Side-chain replacements in a nanobody against an MPN domain-containing protein

The target is an MPN domain-containing protein from Pseudomonadota.

Target sequence: MLFIQILPGQYQPAHNDDVIAEATHIYNQYLDRGTSLSSPIEAGKYIKLKLIAYEYEVFMVLFLDNQHRIISCDELFRGTINAANVYPREVVKAALLHNAAAVILAHNHPSGISEASQADISITEKLKSALDLVDITVLDHLVCGSDVYSLKEHGYL

Starting nanobody, numbered sequentially along the chain: EVQLVESGGGLVQTGGSLRLSCTASGSTFSDLILGWYRQVPGTQYELVAGILDEDIKRYEDSVKGRFTISRDNAKNTLYLQMNSLKPEDTGMYYCAGLDEFTGKKSWGQGTQVTVSS

Predicted structure:
Amino acid sequence: MLFIQILPGQYQPAHNDDVIAEATHIYNQYLDRGTSLSSPIEAGKYIKLKLIAYEYEVFMVLFLDNQHRIISCDELFRGTINAANVYPREVVKAALLHNAAAVILAHNHPSGISEASQADISITEKLKSALDLVDITVLDHLVCGSDVYSLKEHGYL
Amino acid sequence: EVQLVESGGGLVQTGGSLRLSCTASGSTFSDLILGWYRQVPGTQYELVAGILDEDIKRYEDSVKGRFTISRDNAKNTLYLQMNSLKPEDTGMYYCAGLDEFTGKKSWGQGTQVTVSS
């Protein structure tokens, strides 16, 4: 069982320094930009680690360079995530400001349900259309519940 | 549904300039994400330039510094100012717009740009 930052600066005591050291090591590997995130498994590990502490829905975007290295991972929206409150213009703006070549979309379901909803599929289609206009590829959309669900592996991308 | 009509193409000598225009109707122009694409026959379409607003633009590497994309929301018109034109800029230029709320992309009919030696 992983131990989680519940609040800024607060952790549940792990008293298992090896577990915390390994989680920190994995997180730092992805941030070095020397690791390509070209598979759902690698992206899923990174995203699950980032999202594990949130008790509400968060929509994040991983901005990637031409070699699929992480440029930045930004939280862009929070609260109930649906097509009406995810704004393609804001995602395109962030991607252009980062000079991204590709993105991975991600959000969590605090309920633990990992399977993508119709709203998730609709949001993905809208964002793909918007980013395609400016030549930015959507590589995947990952839904993080108890497991990580890849829209690309399930044929939605 | 948005309708897009391009104009301003033509024949120009190497080093010359052209200004392409794309007029939109049938939707709120300011809500569109807009771009210019081009195609040489037998090739795939390539993005020339895209614009979210006047502060947020993207250019294909070979046109940076020579081409300028802009939009005039009061006139429902997208522009592409093309300076220092080269023969490799020859192609059919298309205006494209995306309605960010529906995700629907619309294309114009294209305007031919021919750059001679």

All structures and effects on binding described here are computer predictions, and none has been measured.

The first candidate carries K105A in the nanobody's CDR3, and the replacement is predicted to be harmless. The lysine lies against target L133, whereas alanine keeps no steady contact, and binder R58 also loses a hydrogen bond to the backbone of target V134. The lysine's contact appears dispensable, but nothing is gained, so the starting design remains the incumbent, the best design so far.

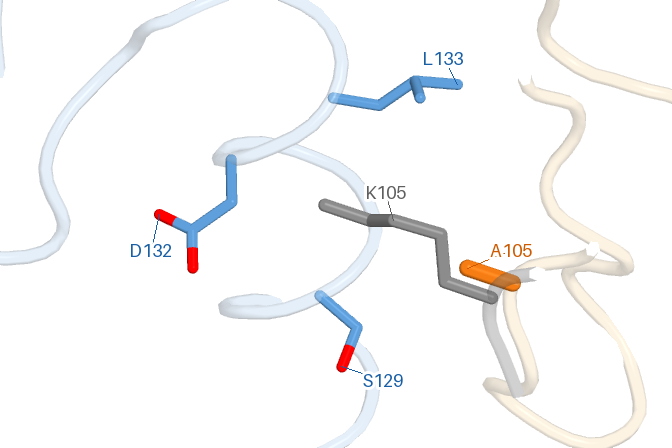
K105A near target S129, D132 and L133, with the old side chain in gray, the new one in orange and target residues in blue. These views use one predicted model apiece and draw its polar contacts as dashes; a bond that most other predictions lack is treated as absent in the text.

With G103V, also in CDR3, computed binding goes up. Glycine only grazes target S129, while valine rests against the helical residue K126. A small hydrophobic group suits the long aliphatic stem of a lysine, and this may outweigh what is lost nearby: binder F101 gives up its backbone hydrogen bond to K126, and binder E100 its contact with target P88 and its hydrogen bond to the R89 backbone. This candidate becomes the incumbent.

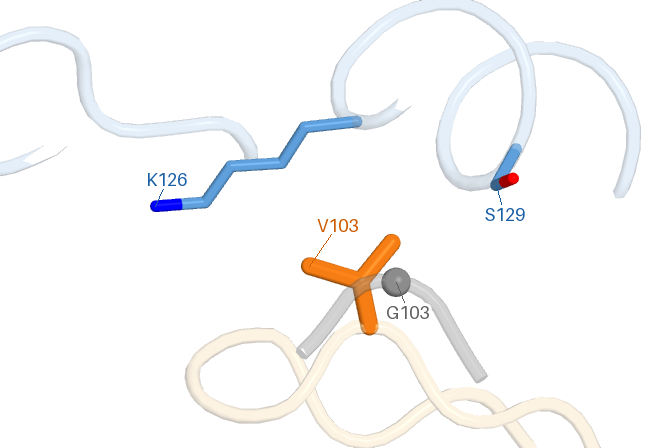
G103V beside target K126 and S129.

E100Y, in the same loop, scores level with the incumbent and is not kept. Glutamate forms a salt bridge with target R89; tyrosine substitutes a hydrogen bond and still lies against the arginine. Elsewhere, R89 loses a hydrogen bond from the backbone of binder S30 but is relieved of the nearby like charge of binder R71. A negative charge at position 100 therefore seems unnecessary.

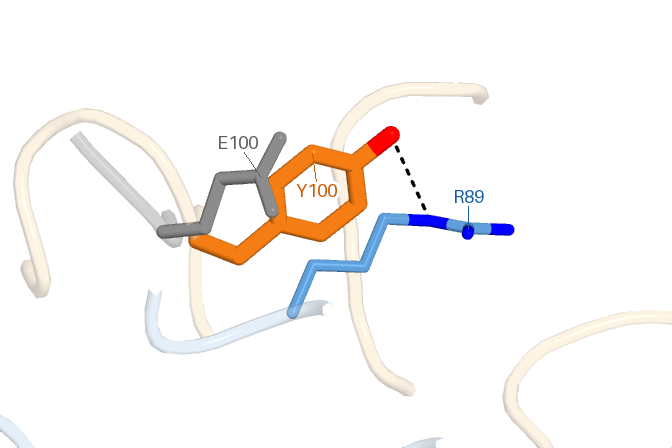
E100Y beside target R89.

The next candidate combines D31Q in CDR1 with R58L in CDR2 and is a poorer predicted binder. Binder D31 has only a glancing contact with target R89, and glutamine has no consistent partner. R58 does much more, lying against target L96 and I136 and hydrogen bonding to N99 and to the backbone of A100 and V134. Leucine cannot make such bonds, and it ends up against target Y46 as the nanobody adopts a different pose. Loss of this polar anchor is the likelier cause, although the pair does not separate the two effects. Neither replacement is kept.

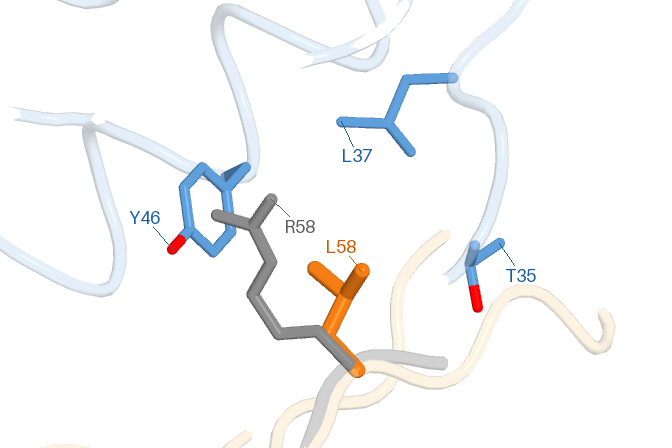
R58L near target T35, L37 and Y46, with the old binder laid onto the new pose.

E100L is predicted to be helpful. Leucine gives up the glutamate's salt bridge but stays in contact with target R89. Binder R71 no longer sits close to that arginine, and framework Y37 loses its packing against target L133. An exposed salt bridge often yields little because both charges must shed water, so a medium-sized nonpolar side chain may make better use of the arginine's hydrocarbon portion. The incumbent now carries G103V and E100L.

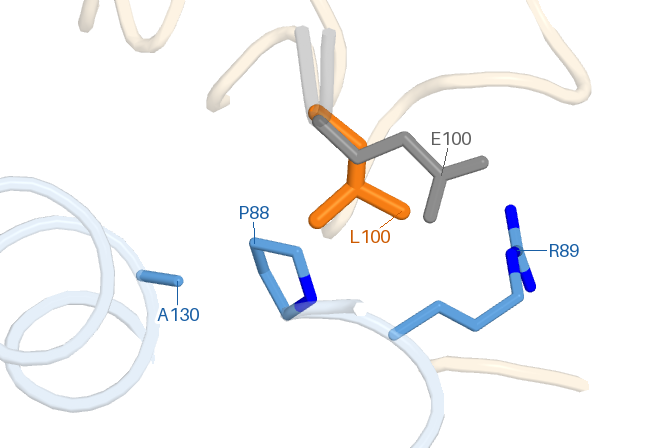
E100L among target P88, R89 and A130.

L98F, in CDR3, lowers computed binding and is dropped. Phenylalanine touches the same helical target residues as leucine, S129, A130 and L133, while a hydrogen bond to target R89 passes from the backbone of binder S30 to that of L52. These contacts do not explain the decline. Possibly the rigid ring fits the helix surface less comfortably.

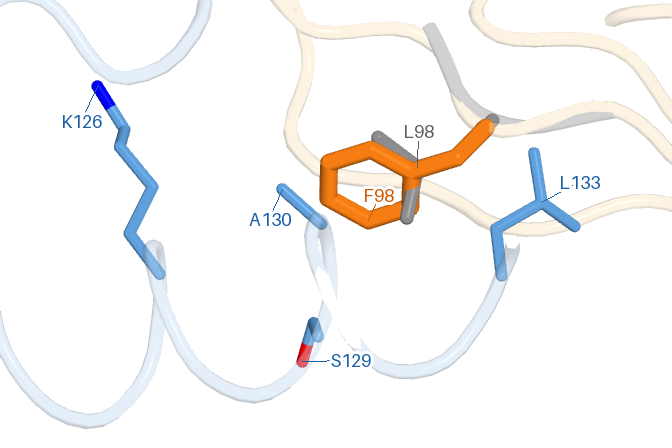
L98F facing target K126, S129, A130 and L133.

A candidate with I56V and R58I, both in CDR2, scores far below the incumbent, and its placement on the target is too uncertain to assign contacts. In the incumbent, I56 rests on target K93 and L96, and R58 bonds to N99 and nearby backbone. Valine trims the first side chain modestly, whereas isoleucine removes all side-chain hydrogen bonding from the second. Position 58 is again the suspect, though it is not tested alone.

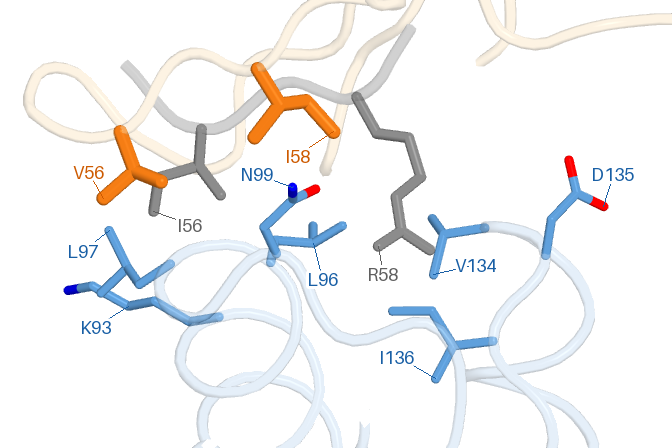
R58I and I56V near target K93, L96, L97, N99, V134, D135 and I136.

Pairing D31N with L98I gives a much poorer predicted binder, with no reliable arrangement of the complex. Binder D31 scarcely reaches target R89, while L98 covers S129, A130 and L133. Isoleucine is as large and hydrophobic as leucine but branches closer to the backbone, which could spoil a close fit against the helix. Removing the aspartate's charge may also contribute. The incumbent stands.

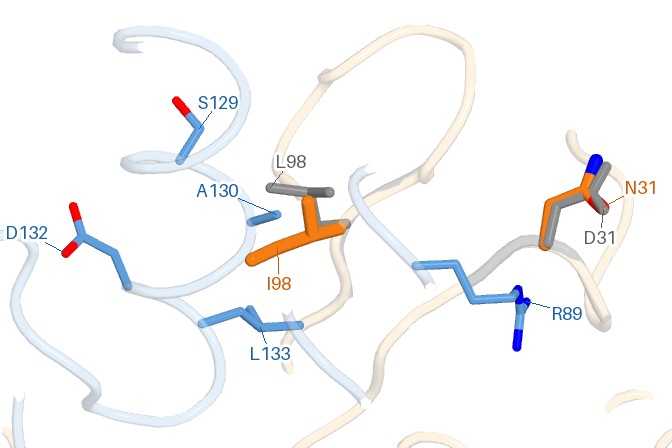
L98I and D31N near target R89, S129, A130 and L133, with the variant laid onto the earlier design's pose.

I33N, in CDR1, is predicted to be very harmful and is set aside. The isoleucine sits against target V92, L133 and V134, a hydrophobic patch formed by helical stretches far apart in sequence. With asparagine, no dependable pose emerges. An amide would probably be stripped of water here without finding good hydrogen-bond partners, and as the only replacement in this candidate it points directly to the importance of position 33.

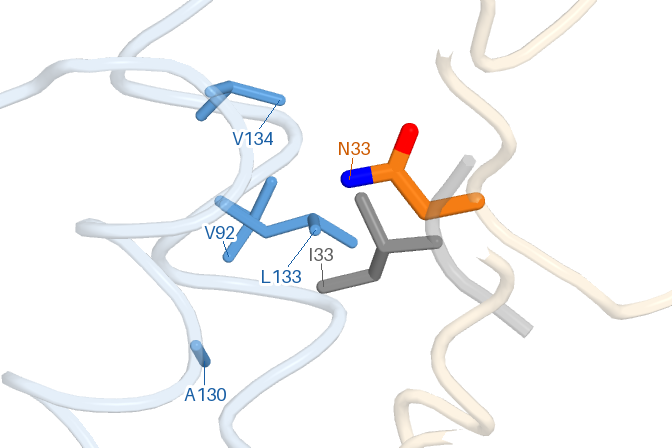
I33N facing target V92, A130, L133 and V134.

D31Q on its own leaves computed binding about where it was, and the incumbent is retained. The aspartate's marginal contact with target R89 disappears, as does the backbone hydrogen bond from neighboring binder S30. That tolerance suggests R58L was responsible for the earlier decline of the D31Q and R58L pair, although the incumbent has since gained L100.

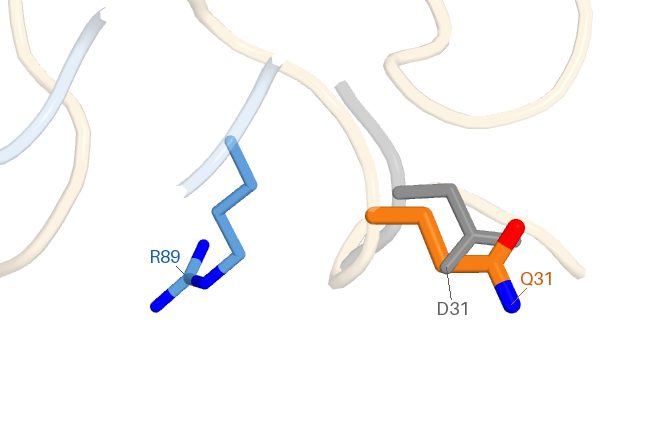
D31Q near target R89.

When L52F in CDR2 is combined with L100Q, computed binding falls steeply. Phenylalanine still lies against target R89 and K93, and glutamine still touches R89. Binder D53 loses its salt bridge to R89 and L98 its contact with target S129, while Y37 regains packing on L133 and K105 bonds to the S129 backbone. Extra bulk at 52 or the loss of leucine's nonpolar surface at 100 may unsettle the fit, but these modest shifts do not account for so large a drop. Both replacements are discarded.

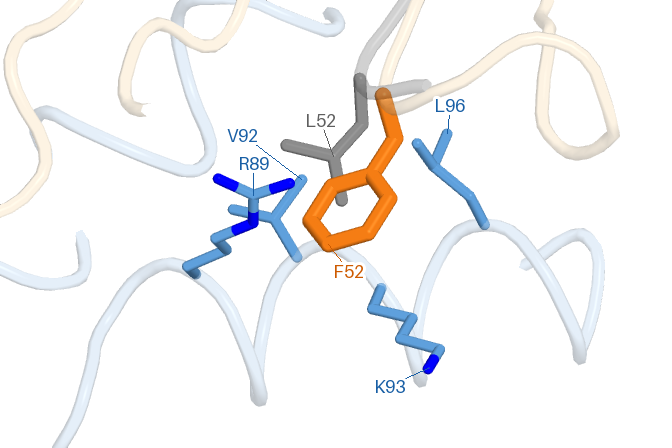
L52F beside target R89, V92, K93 and L96.

L100R scores far below the incumbent and is not adopted. Leucine rests on target R89, but the arginine variant has no trustworthy pose. Repulsion between the two positive side chains is a natural explanation, consistent with this position accepting glutamate, tyrosine and leucine.

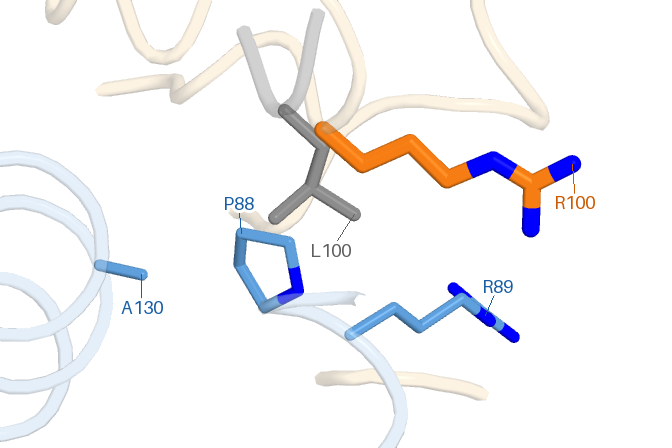
L100R near target P88, R89 and A130.

Together, I33A and R58Q make a far poorer predicted binder whose position on the target is unresolved. Alanine withdraws most of the side chain that covers target V92, L133 and V134. Glutamine can donate hydrogen bonds, but it is shorter than arginine and uncharged, so it may fail to hold the target backbone at A100 and V134. Either change could be responsible, and neither is carried forward.

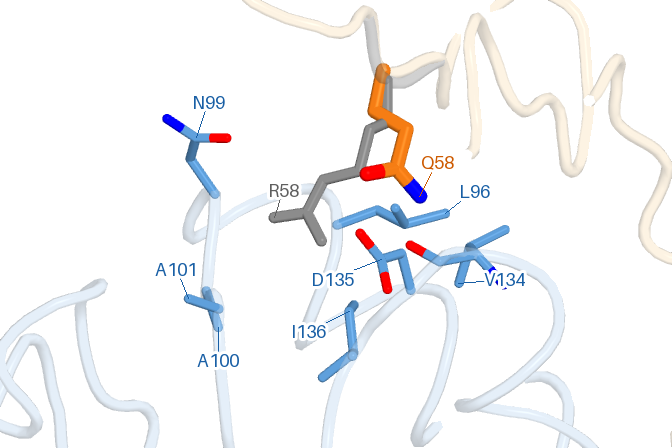
R58Q near target L96, N99, A100, V134 and I136, with the variant laid onto the earlier design's pose.

The CDR3 pair V103H and K105I is predicted to be strongly harmful, and the incumbent stays. Binder V103 had rested on target K126 and K105 on L133; the new complex is too uncertain to interpret. The earlier tolerance of K105A casts some suspicion on the larger, more polar histidine. However, isoleucine's branched side chain could disturb the loop in a way that alanine does not.

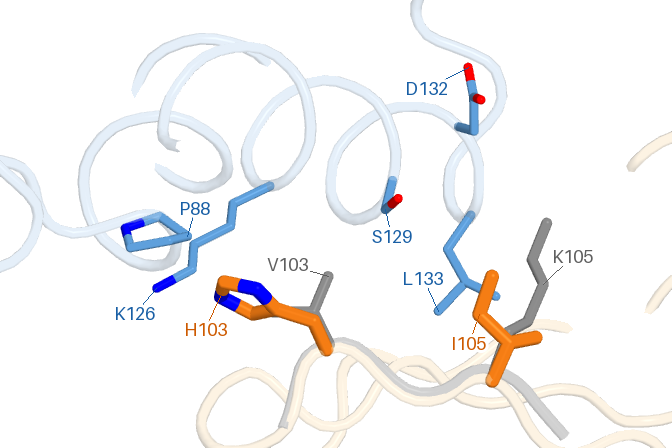
V103H and K105I near target K126, S129, D132 and L133, with the variant laid onto the earlier design's pose.

The CDR2 pair I56A and R58K scores above the incumbent and replaces it. Alanine keeps the contact with target L96 but releases K93, which now forms a salt bridge with binder D53 as that aspartate leaves R89. Lysine also stays on L96. It gives up arginine's contacts with target N99, A100 and I136, and instead bonds to the backbone of D135 as well as V134. Its ammonium group suits backbone carbonyls where a helix gives way to a loop, and the smaller residue at 56 may free K93 for its new partner. The gain cannot be assigned to either replacement alone.

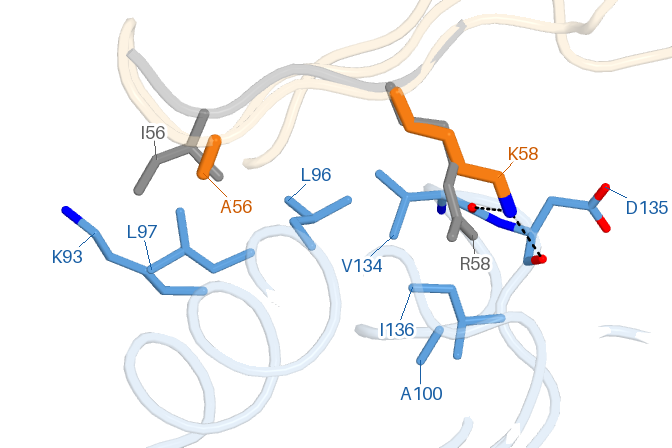
R58K and I56A beside target K93, L96, V134, D135 and I136.

This design is the best overall. With I56A, R58K, E100L and G103V, it is a far better predicted binder than the starting nanobody, and its interface is modelled with confidence.

Final sequence: EVQLVESGGGLVQTGGSLRLSCTASGSTFSDLILGWYRQVPGTQYELVAGILDEDAKKYEDSVKGRFTISRDNAKNTLYLQMNSLKPEDTGMYYCAGLDLFTVKKSWGQGTQVTVSS

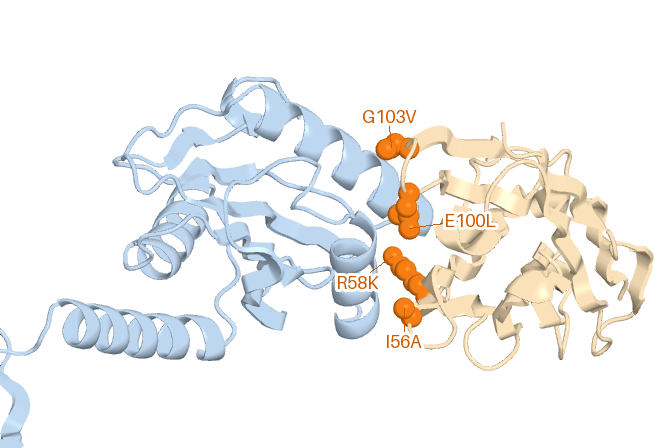
The whole final complex, with the target in pale blue, the binder in pale orange and the side chains that differ from the start as orange spheres.

Against this target, the predictions favor aliphatic side chains over the helical surface around V92, A130 and L133, supplied by binder I33 and L98. At the edge of that patch they favor a long, positive hydrogen-bond donor at binder position 58, arginine or lysine, reaching the target backbone around V134. Framework residues complete this region throughout the successful pose, with Y37 bonding to the backbone of target D132 and L133, and L47 lying against V134 and D135.

The target's basic residues appear to serve well as packing surfaces: binder L100 lies on R89, L52 on R89 and K93, and V103 on K126. Alanine suffices at 56 alongside K58, with binder D53 pairing with target K93. Glutamine at 31 and alanine at 105 are each tolerated.

The predictions disfavor a polar residue such as asparagine at 33, an aromatic ring at 98 and a positive charge at 100. With less certainty, because the evidence comes from paired replacements, they also argue against uncharged residues at 58, isoleucine at 98 and larger rings at 52 or 103.